The starting design is an antibody Fv that sits across a loop and neighbouring helices of its target, an ankyrin repeat domain-containing protein from the Terrabacteria group.

Target: MVTAAFWQACHGGQQRTAEYLLDKGADVDWIGYGSQTALDIARRSNADELVEWLRDRGARSSDEVQGN

Starting design: VH: EVQLVESGGDLVKPGGSLKLSCAASRFTFSKYEMSWVRQTPDKRLEWVATILYDGSETYYPDSVKGRFTISRDNAKNTLYLQMSSLRSEDTAMYYCARTWSTYLDYWGQGTSVTVSS VL: DVVMTQTPLSLPVSLGDQASISCRSSQSLTDSDGYSDLHWYLQKPGQSPKVLMYKASNRASGVSDRFSGSGSGTDFTLKISRVEAEDLGVYFCSQNWGPPMTFGAGTKLELK

This is the structural model for those sequences.
Amino acid sequence: MVTAAFWQACHGGQQRTAEYLLDKGADVDWIGYGSQTALDIARRSNADELVEWLRDRGARSSDEVQGN
Amino acid sequence: EVQLVESGGDLVKPGGSLKLSCAASRFTFSKYEMSWVRQTPDKRLEWVATILYDGSETYYPDSVKGRFTISRDNAKNTLYLQMSSLRSEDTAMYYCARTWSTYLDYWGQGTSVTVSS
Amino acid sequence: DVVMTQTPLSLPVSLGDQASISCRSSQSLTDSDGYSDLHWYLQKPGQSPKVLMYKASNRASGVSDRFSGSGSGTDFTLKISRVEAEDLGVYFCSQNWGPPMTFGAGTKLELK
């Protein structure tokens, strides 16, 4: 699934793959395993460039999406 | 504050089936991952199933895979656990729980399942 | 699967004692940012488990500052500076790095 693969790419810090999958229609704010969005997962991977790229695309943390 | 209320626990014979429910209230249920965790008579905790907020993915340990099915109805704010091919080792208190940032931030009161001849 | 090993399994105390509970994992639970996927739950007698600590060192809402968590990698510790009657029960550590989520066997904090 494009969205789940996008989330996994962000988990691995794989920015080129994440860019491709977002272009294919991945949901940037999908909440994956552990109640974590792609942005949350990218922060855990210490991938500063990926985090900035996600923010530029309007990515939100799970707090922002869930209203906490 | 978050409220989770499990129901459907019963005494069943080995090989039987049972469906547990968890009624959720006082939070936006459809935005949260949910899990079932059981506590066996020796008081150990064992994770049983997880379902993502949108129901798109489910996860199970090998001990229950193929026998248990977690599901959710986001319109009714209800989590389910369909259990089949029950064994004596499935005897436990079953809790539903909400996931936040990889931990289980709220737990229900539990519903008791006993599998006995 | 990540195995979680708690010691001791039983911890008899007097009220006012300092208490320390250990949790060891079979693989590292700490990411490159230094955050640890290690959580503590307390189950008081007759109650369901309730989150006590999350991400190793963060107290859940309403938890007394008598509780502190520490550790990284594979070794984690929960400390209670002064045990009160309300602290008695079973303490579980857990990890949820990815499925399967696993728990330690529990440490029963009980009066001598």

All structures and binding effects here come from computation rather than experiment. Numbering is sequential along each chain; binder residues carry VH or VL, and all others are the target's.

VH CDR-H2 lies against Trp30 through Tyr33, with VL CDR-L3 also meeting Tyr33. VH CDR-H1 and CDR-H3 hold Gly34 and reach the target's C-terminal end, while VL CDR-L1 gathers around Arg44. This design is the first baseline, and any candidate that improves on the baseline takes its place.

Q: VH Glu33 rests against Gly34 and hydrogen-bonds to its backbone. What does the replacement VH E33R do?

A: Predicted binding is weaker, and no reliable pose emerges. Arginine is longer and cannot accept a backbone hydrogen bond as glutamate can, which may explain the loss.

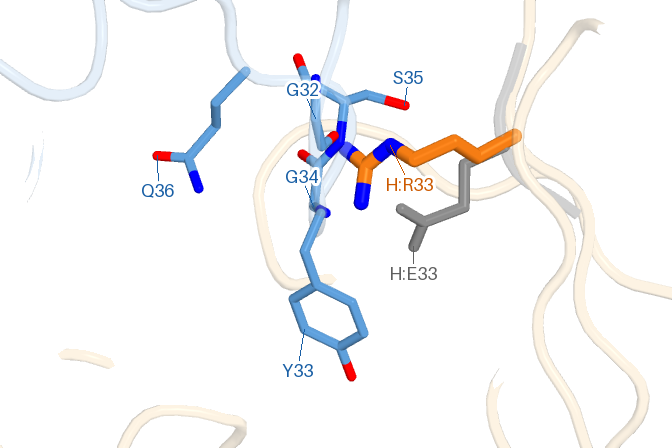
VH E33R laid onto the baseline pose, with the old side chain gray, the new one orange and target Gly32 through Gln36 blue. Throughout, dashed lines are the polar contacts of just the one model drawn; the text follows the consensus of the predictions, so the two can differ.

Q: VH Thr50 grazes Tyr33, and VL Ser32 hydrogen-bonds to the backbone of Arg44 and Ser45. How do VH T50A and VL S32G fare?

A: This candidate is expected to be a stronger binder and becomes the baseline. VH Ala50 makes no lasting contact, while VL Gly32 bonds backbone to backbone with Arg44. VL Asp37 gains a salt bridge to Arg44 and VH Thr102 meets Gln36, though VL Asp33 leaves Asn46. Either smaller side chain might let the loops settle closer.

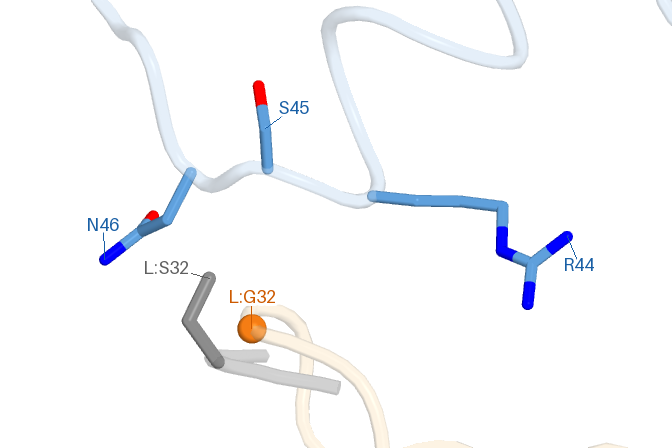
VL S32G beside target Arg44, Ser45 and Asn46.

Q: VH Thr102 touches Gln36 and shares a backbone hydrogen bond with Gly34; VL Asp37 pairs with Arg44. What follows from VH T102S with VL D37S?

A: Predicted binding is weaker, and the pose is uncertain. Serine lacks both threonine's methyl group and aspartate's charge, and either loss could matter.

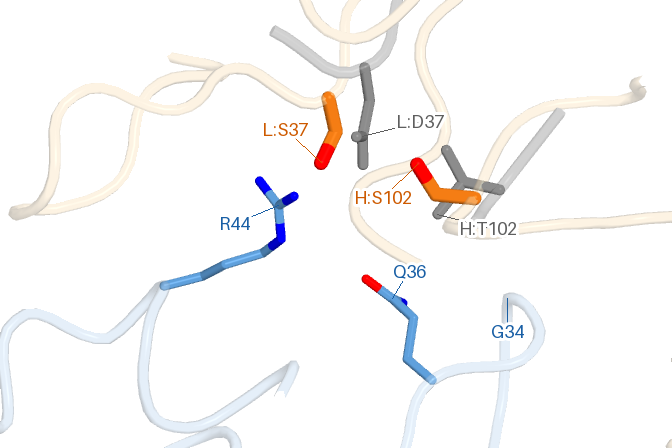
VH T102S and VL D37S with target Gly34, Gln36 and Arg44.

Q: VH Tyr59 lies against Tyr33. What if VH Y59A accompanies VL D37N, at the salt bridge to Arg44?

A: A far weaker binder is expected, with no dependable placement. Alanine removes the ring and asparagine neutralizes the acid; their effects cannot be separated.

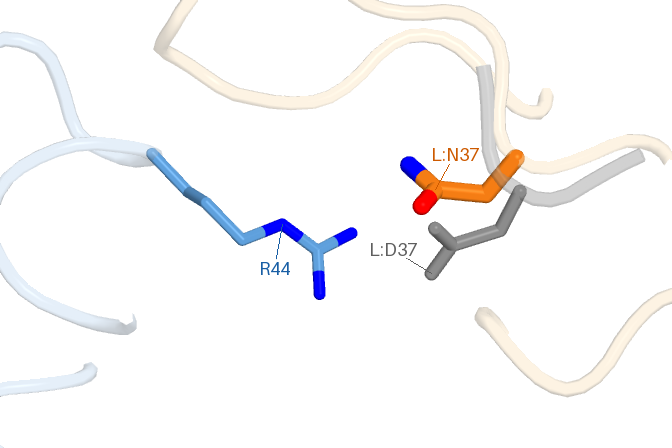
VL D37N laid onto the baseline pose near target Arg44.

Q: VH Tyr53 covers Trp30 and Ile31. How does VH Y53N compare?

A: Predicted binding is weaker. The asparagine only brushes Ile31, VH Trp100 loses Ser62, and VH Ser101 loses its backbone bond to Gly34. The broad ring probably helps steady the wider interface.

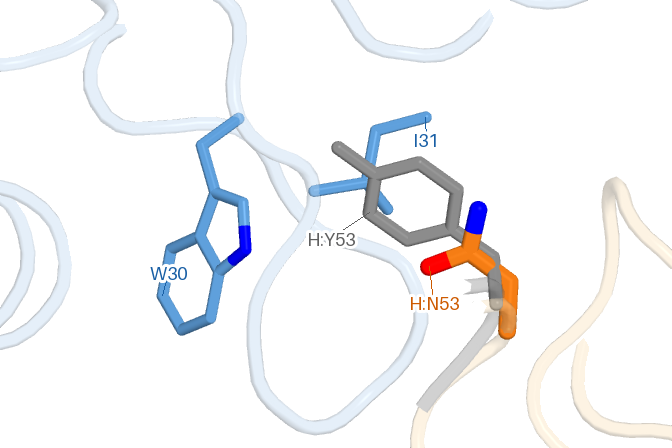
VH Y53N beside target Trp30 and Ile31.

Q: VH Tyr53 contacts Trp30 and Ile31, VH Glu57 skims Ala4 and Trp30, and VH Trp100 spans Ser62, Asp63, Gln66 and Asn68. What about VH Y53H, E57P and W100M together?

A: Predicted binding is far weaker, and the complex has no trustworthy pose. Reduced aromatic surface or a proline constraining CDR-H2 could be responsible.

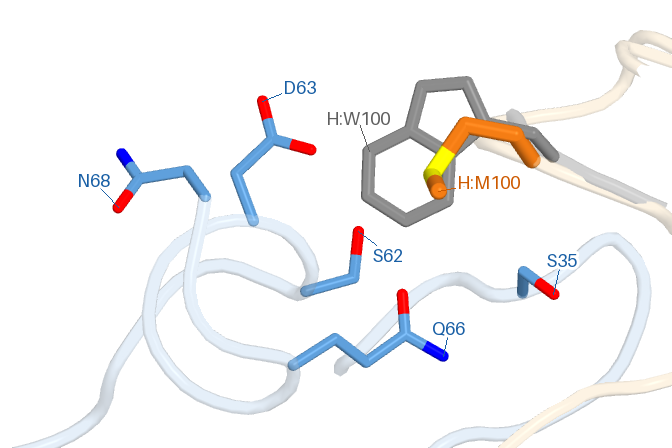
VH W100M among target Ser35, Ser62, Asp63, Gln66 and Asn68.

Q: VH Leu52 nestles against Trp30 and Gly32. What happens with VH L52F?

A: This candidate is expected to be a far weaker binder and cannot be placed reliably. The space beside the target loop is probably too tight for a rigid ring.

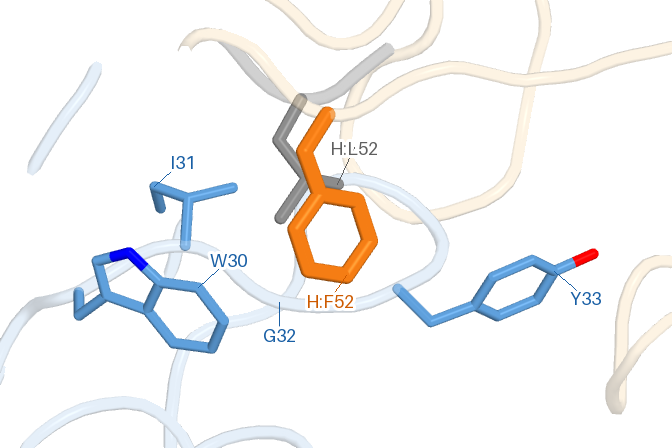
VH L52F beside target Trp30 through Tyr33.

Q: VH L52A changes the same leucine, and VL P99T changes a proline resting on Tyr33. What do they do together?

A: Predicted binding is about the same, so the baseline stays. VH Ala52 just reaches Trp30 and Ile31, and VL Thr99 still meets Tyr33. VH Ser56 gains a hydrogen bond to Trp30 and VH Glu57 settles on Ala4, perhaps offsetting lost VH contacts with Gly34, Ser35 and Ser62.

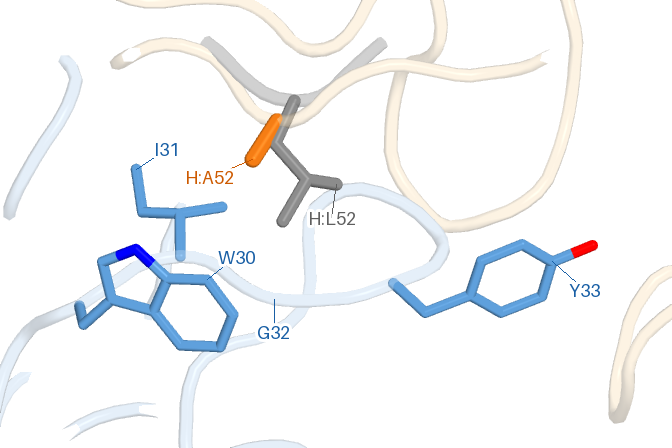
VH L52A beside target Trp30 through Tyr33.

Q: VH Ser101 bonds backbone to backbone with Gly34. What does VH S101D bring?

A: A weaker binder is expected. The backbone bond survives, so the contacts do not explain the result. Partly burying a charge is one possible cost.

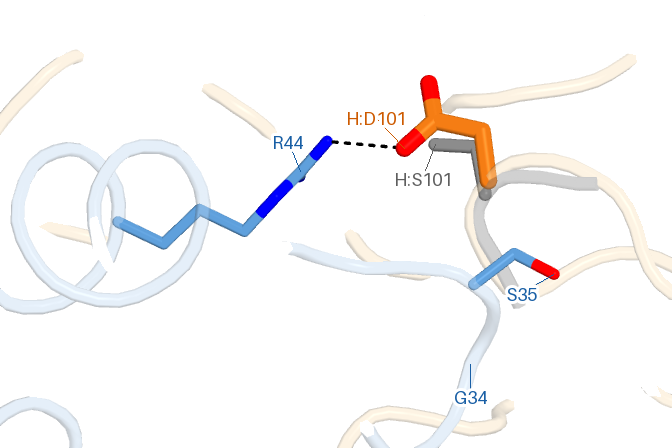
VH S101D with target Gly34, Ser35 and Arg44.

Q: VH Tyr53 sits on Trp30 and Ile31, while VL Gly98 grazes Tyr33. How does VH Y53R with VL G98P fare?

A: Predicted binding is weaker. The arginine keeps only Ile31, the proline has no stable contact, and VH Asp54 loses its hydrogen bond to Trp30. VL Trp97 newly meets Trp7, His11 and Tyr33, apparently without making up for the losses at Trp30.

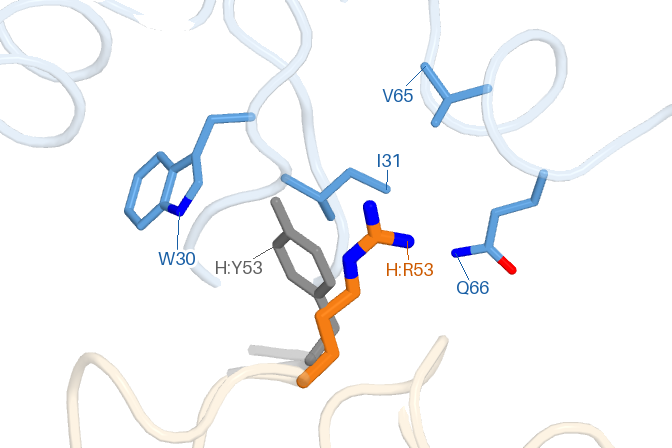
VH Y53R with target Trp30, Ile31, Val65 and Gln66.

Q: VH Lys31 touches and bonds to Gln66, VH Thr99 touches Gly34 and bonds to Ser35, and VL Gly98 skims Tyr33. What comes of VH K31V, VH T99A and VL G98M?

A: Predicted binding is far weaker, with no settled pose. Those hydrogen bonds use the binder's backbone, so altered packing or loop shape seems the likelier cause, though no single replacement can be blamed.

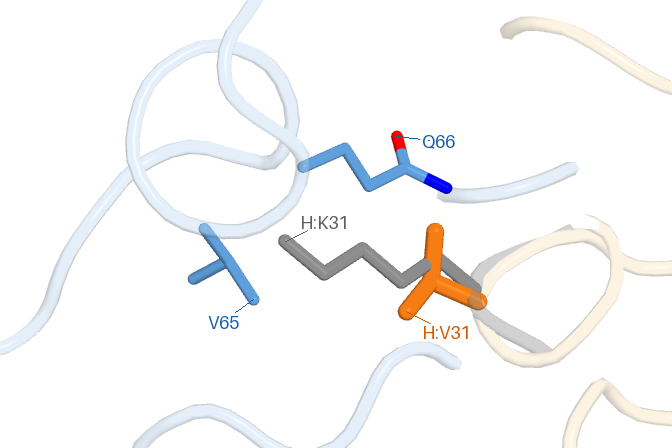
VH K31V laid onto the baseline pose near target Val65 and Gln66.

Q: VH Leu52 contacts Trp30 and Gly32, and VL Gly32 bonds to the Arg44 backbone. What is the effect of VH L52Y with VL G32F?

A: The pair is expected to give a far weaker binder, whose position is unclear. As with phenylalanine, a ring at VH 52 probably crowds the target; the VL contribution is unknown.

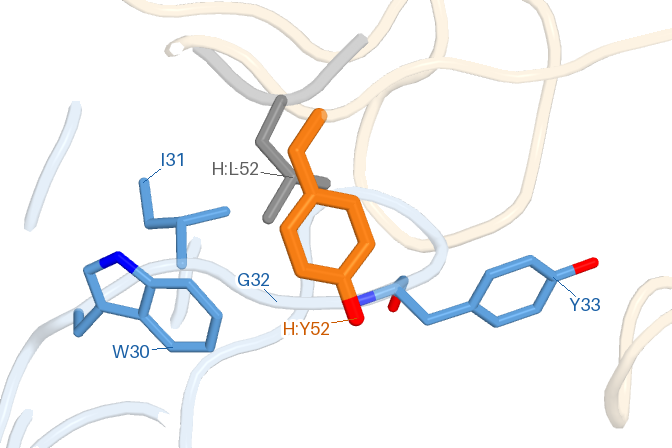
VH L52Y beside target Trp30 through Tyr33.

Q: VH Tyr59 leans on Tyr33, and VL Asp31 lies against Arg44 in a salt bridge. What about VH Y59R plus VL D31S?

A: Predicted binding is far weaker, and no convincing pose appears. As with VH Y59A and VL D37N, a ring and an acid disappear together, plausibly loosening the hold on both Tyr33 and Arg44.

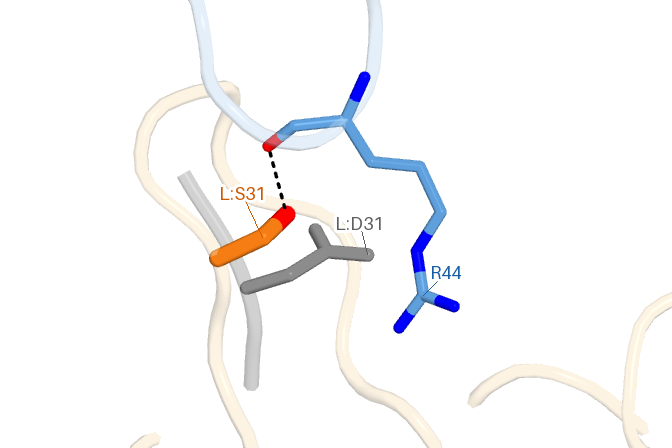
VL D31S beside target Arg44.

Q: VH Tyr32 hydrogen-bonds to Asn68, VH Glu33 to the backbone of Gly34 and Ser35, and VH Asp54 to Trp30. How do VH Y32L, E33W and D54F compare?

A: A far weaker binder is expected, its placement unresolved. These hydrophobic side chains cannot reproduce the polar bonds, and tryptophan may also crowd the target loop.

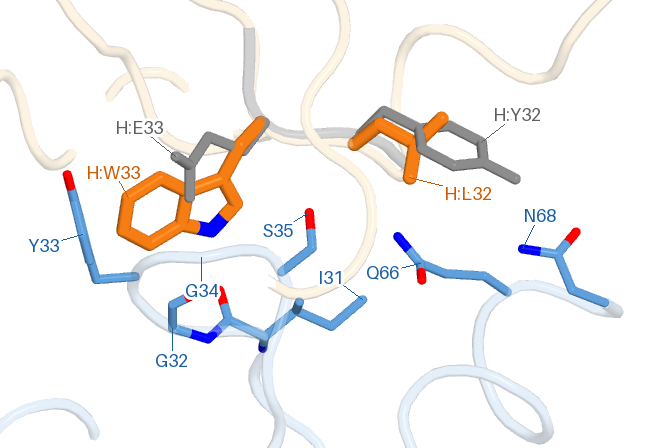
VH E33W and Y32L laid onto the baseline pose near target Ile31 through Ser35, Gln66 and Asn68.

Q: VH Tyr32 bonds to Asn68, VL Gly32 bonds to the Arg44 backbone, and VL Asp33 brushes Arg43 and Arg44. What follows from VH Y32H, VL G32P and VL D33N?

A: Predicted binding is stronger, and all three enter the baseline. VL Asn33 lies against Arg44 and hydrogen-bonds to the backbone of both arginines. VH His32 only skims Gln66, as VL Pro32 does Arg44 and Asn46. An amide can donate a hydrogen bond where aspartate cannot, and proline may stiffen the loop, but neither effect is isolated.

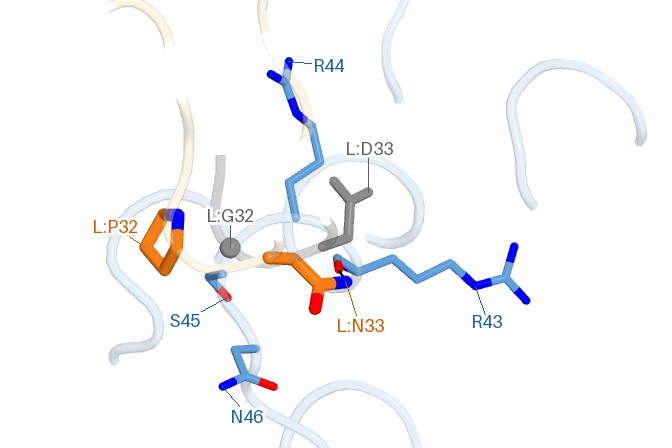
VL D33N and G32P beside target Arg43 through Asn46.

Q: VH Trp100 now rests on Ser62, Asp63 and Gln66. What does VH W100R do?

A: It is expected to make a stronger binder and is carried forward. The arginine forms a salt bridge with Asp63, and VH Thr99 gains packing against Ser35. A complementary charge seems to suit this acidic spot better than a large ring.

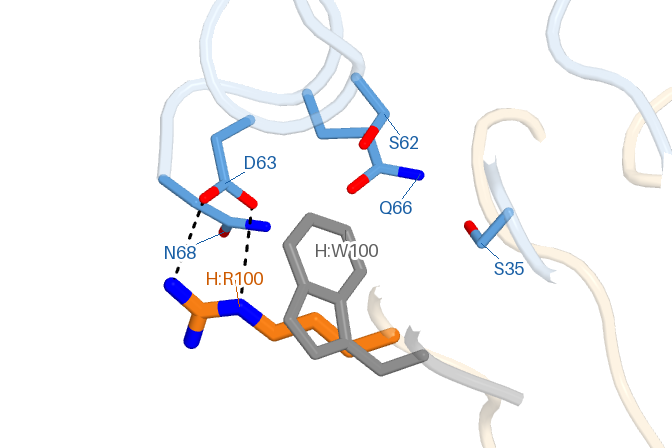
VH W100R among target Ser35, Ser62, Asp63, Gln66 and Asn68.

Q: VH His32 now lies against Gln66, and VL Trp97 grazes Arg44. How do VH H32Y and VL W97Q fare?

A: Predicted binding is stronger, making this the baseline. The restored tyrosine keeps Gln66 and hydrogen-bonds to Asn68, while VL Gln97 makes no persistent contact. The VH Glu33 backbone bonds to Ser35 and VL Pro32 meets Ser45, although VH Lys31 loses its Val65 bond and Gln66 packing. Tyrosine's reach may help, but so may removing the tryptophan.

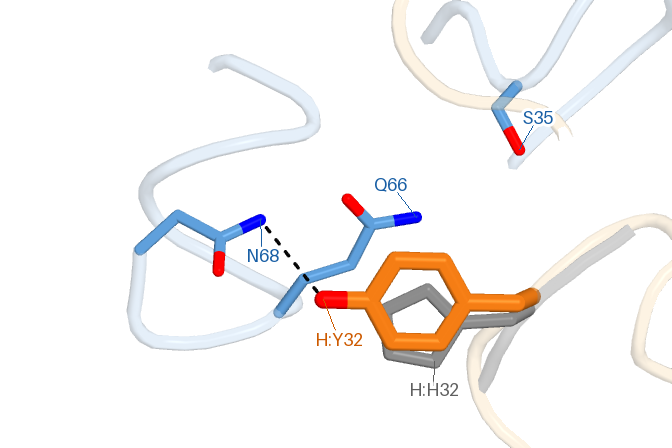
VH H32Y with target Ser35, Gln66 and Asn68.

Q: VH Tyr53 covers Trp30 and Ile31, and VH Tyr59 meets Tyr33. What happens with VH Y53L and Y59V?

A: Predicted binding is far weaker. The leucine holds only Ile31, the valine has no steady partner, and contacts with Gly34, Ser35 and Ser45 fall away elsewhere. Smaller aliphatic groups probably cannot match the rings against the target's aromatic residues.

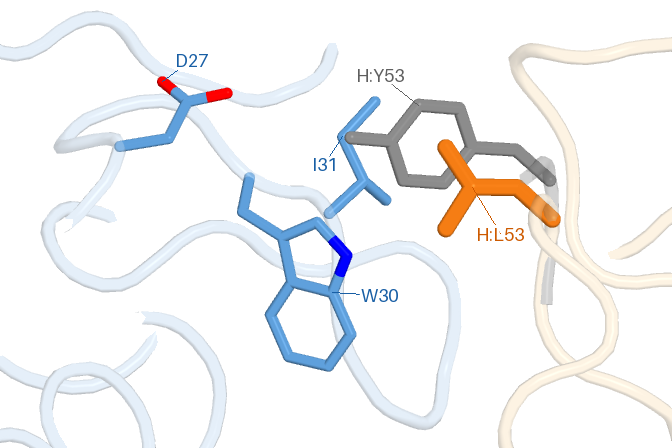
VH Y53L with target Asp27, Trp30 and Ile31.

The best design overall carries VH T50A and W100R with VL S32P, D33N and W97Q. Its interface is modelled with confidence, and its predicted binding is far stronger than the starting design's.

Final design: VH: EVQLVESGGDLVKPGGSLKLSCAASRFTFSKYEMSWVRQTPDKRLEWVAAILYDGSETYYPDSVKGRFTISRDNAKNTLYLQMSSLRSEDTAMYYCARTRSTYLDYWGQGTSVTVSS VL: DVVMTQTPLSLPVSLGDQASISCRSSQSLTDPNGYSDLHWYLQKPGQSPKVLMYKASNRASGVSDRFSGSGSGTDFTLKISRVEAEDLGVYFCSQNQGPPMTFGAGTKLELK

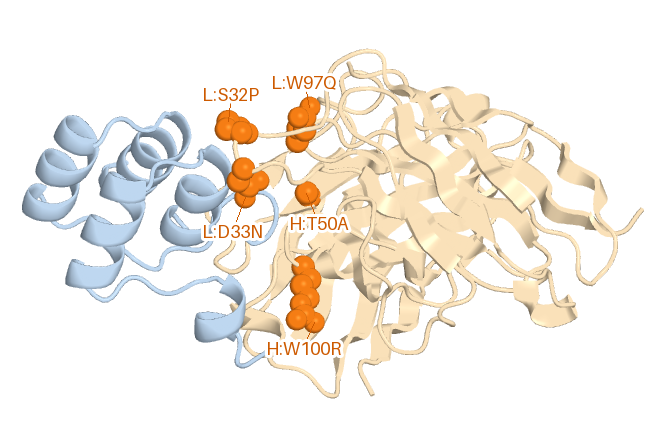
The final complex, with the target pale blue, the binder pale orange and side chains that differ from the start as orange spheres.

Along target Trp30 through Ser35, the predictions favor tyrosines at VH 53 and 59, a modest aliphatic side chain at VH 52, and hydrogen-bond acceptors at VH 33 and 54, with the CDR-H3 backbone bonded to Gly34. Around Arg43 and Arg44 they favor aspartates at VL 31 and 37, with proline and asparagine at VL 32 and 33. Toward the C-terminus they favor VH Arg100 opposite Asp63 and VH Tyr32 reaching Asn68.

They disfavor rings at VH 52, arginine at VH 33, aspartate at VH 101, and removal of the CDR-H2 tyrosines or the acids paired with Arg44. The evidence is most direct at VH 33, 52, 53, 100 and 101, each changed alone; the other preferences are inferred from combined replacements.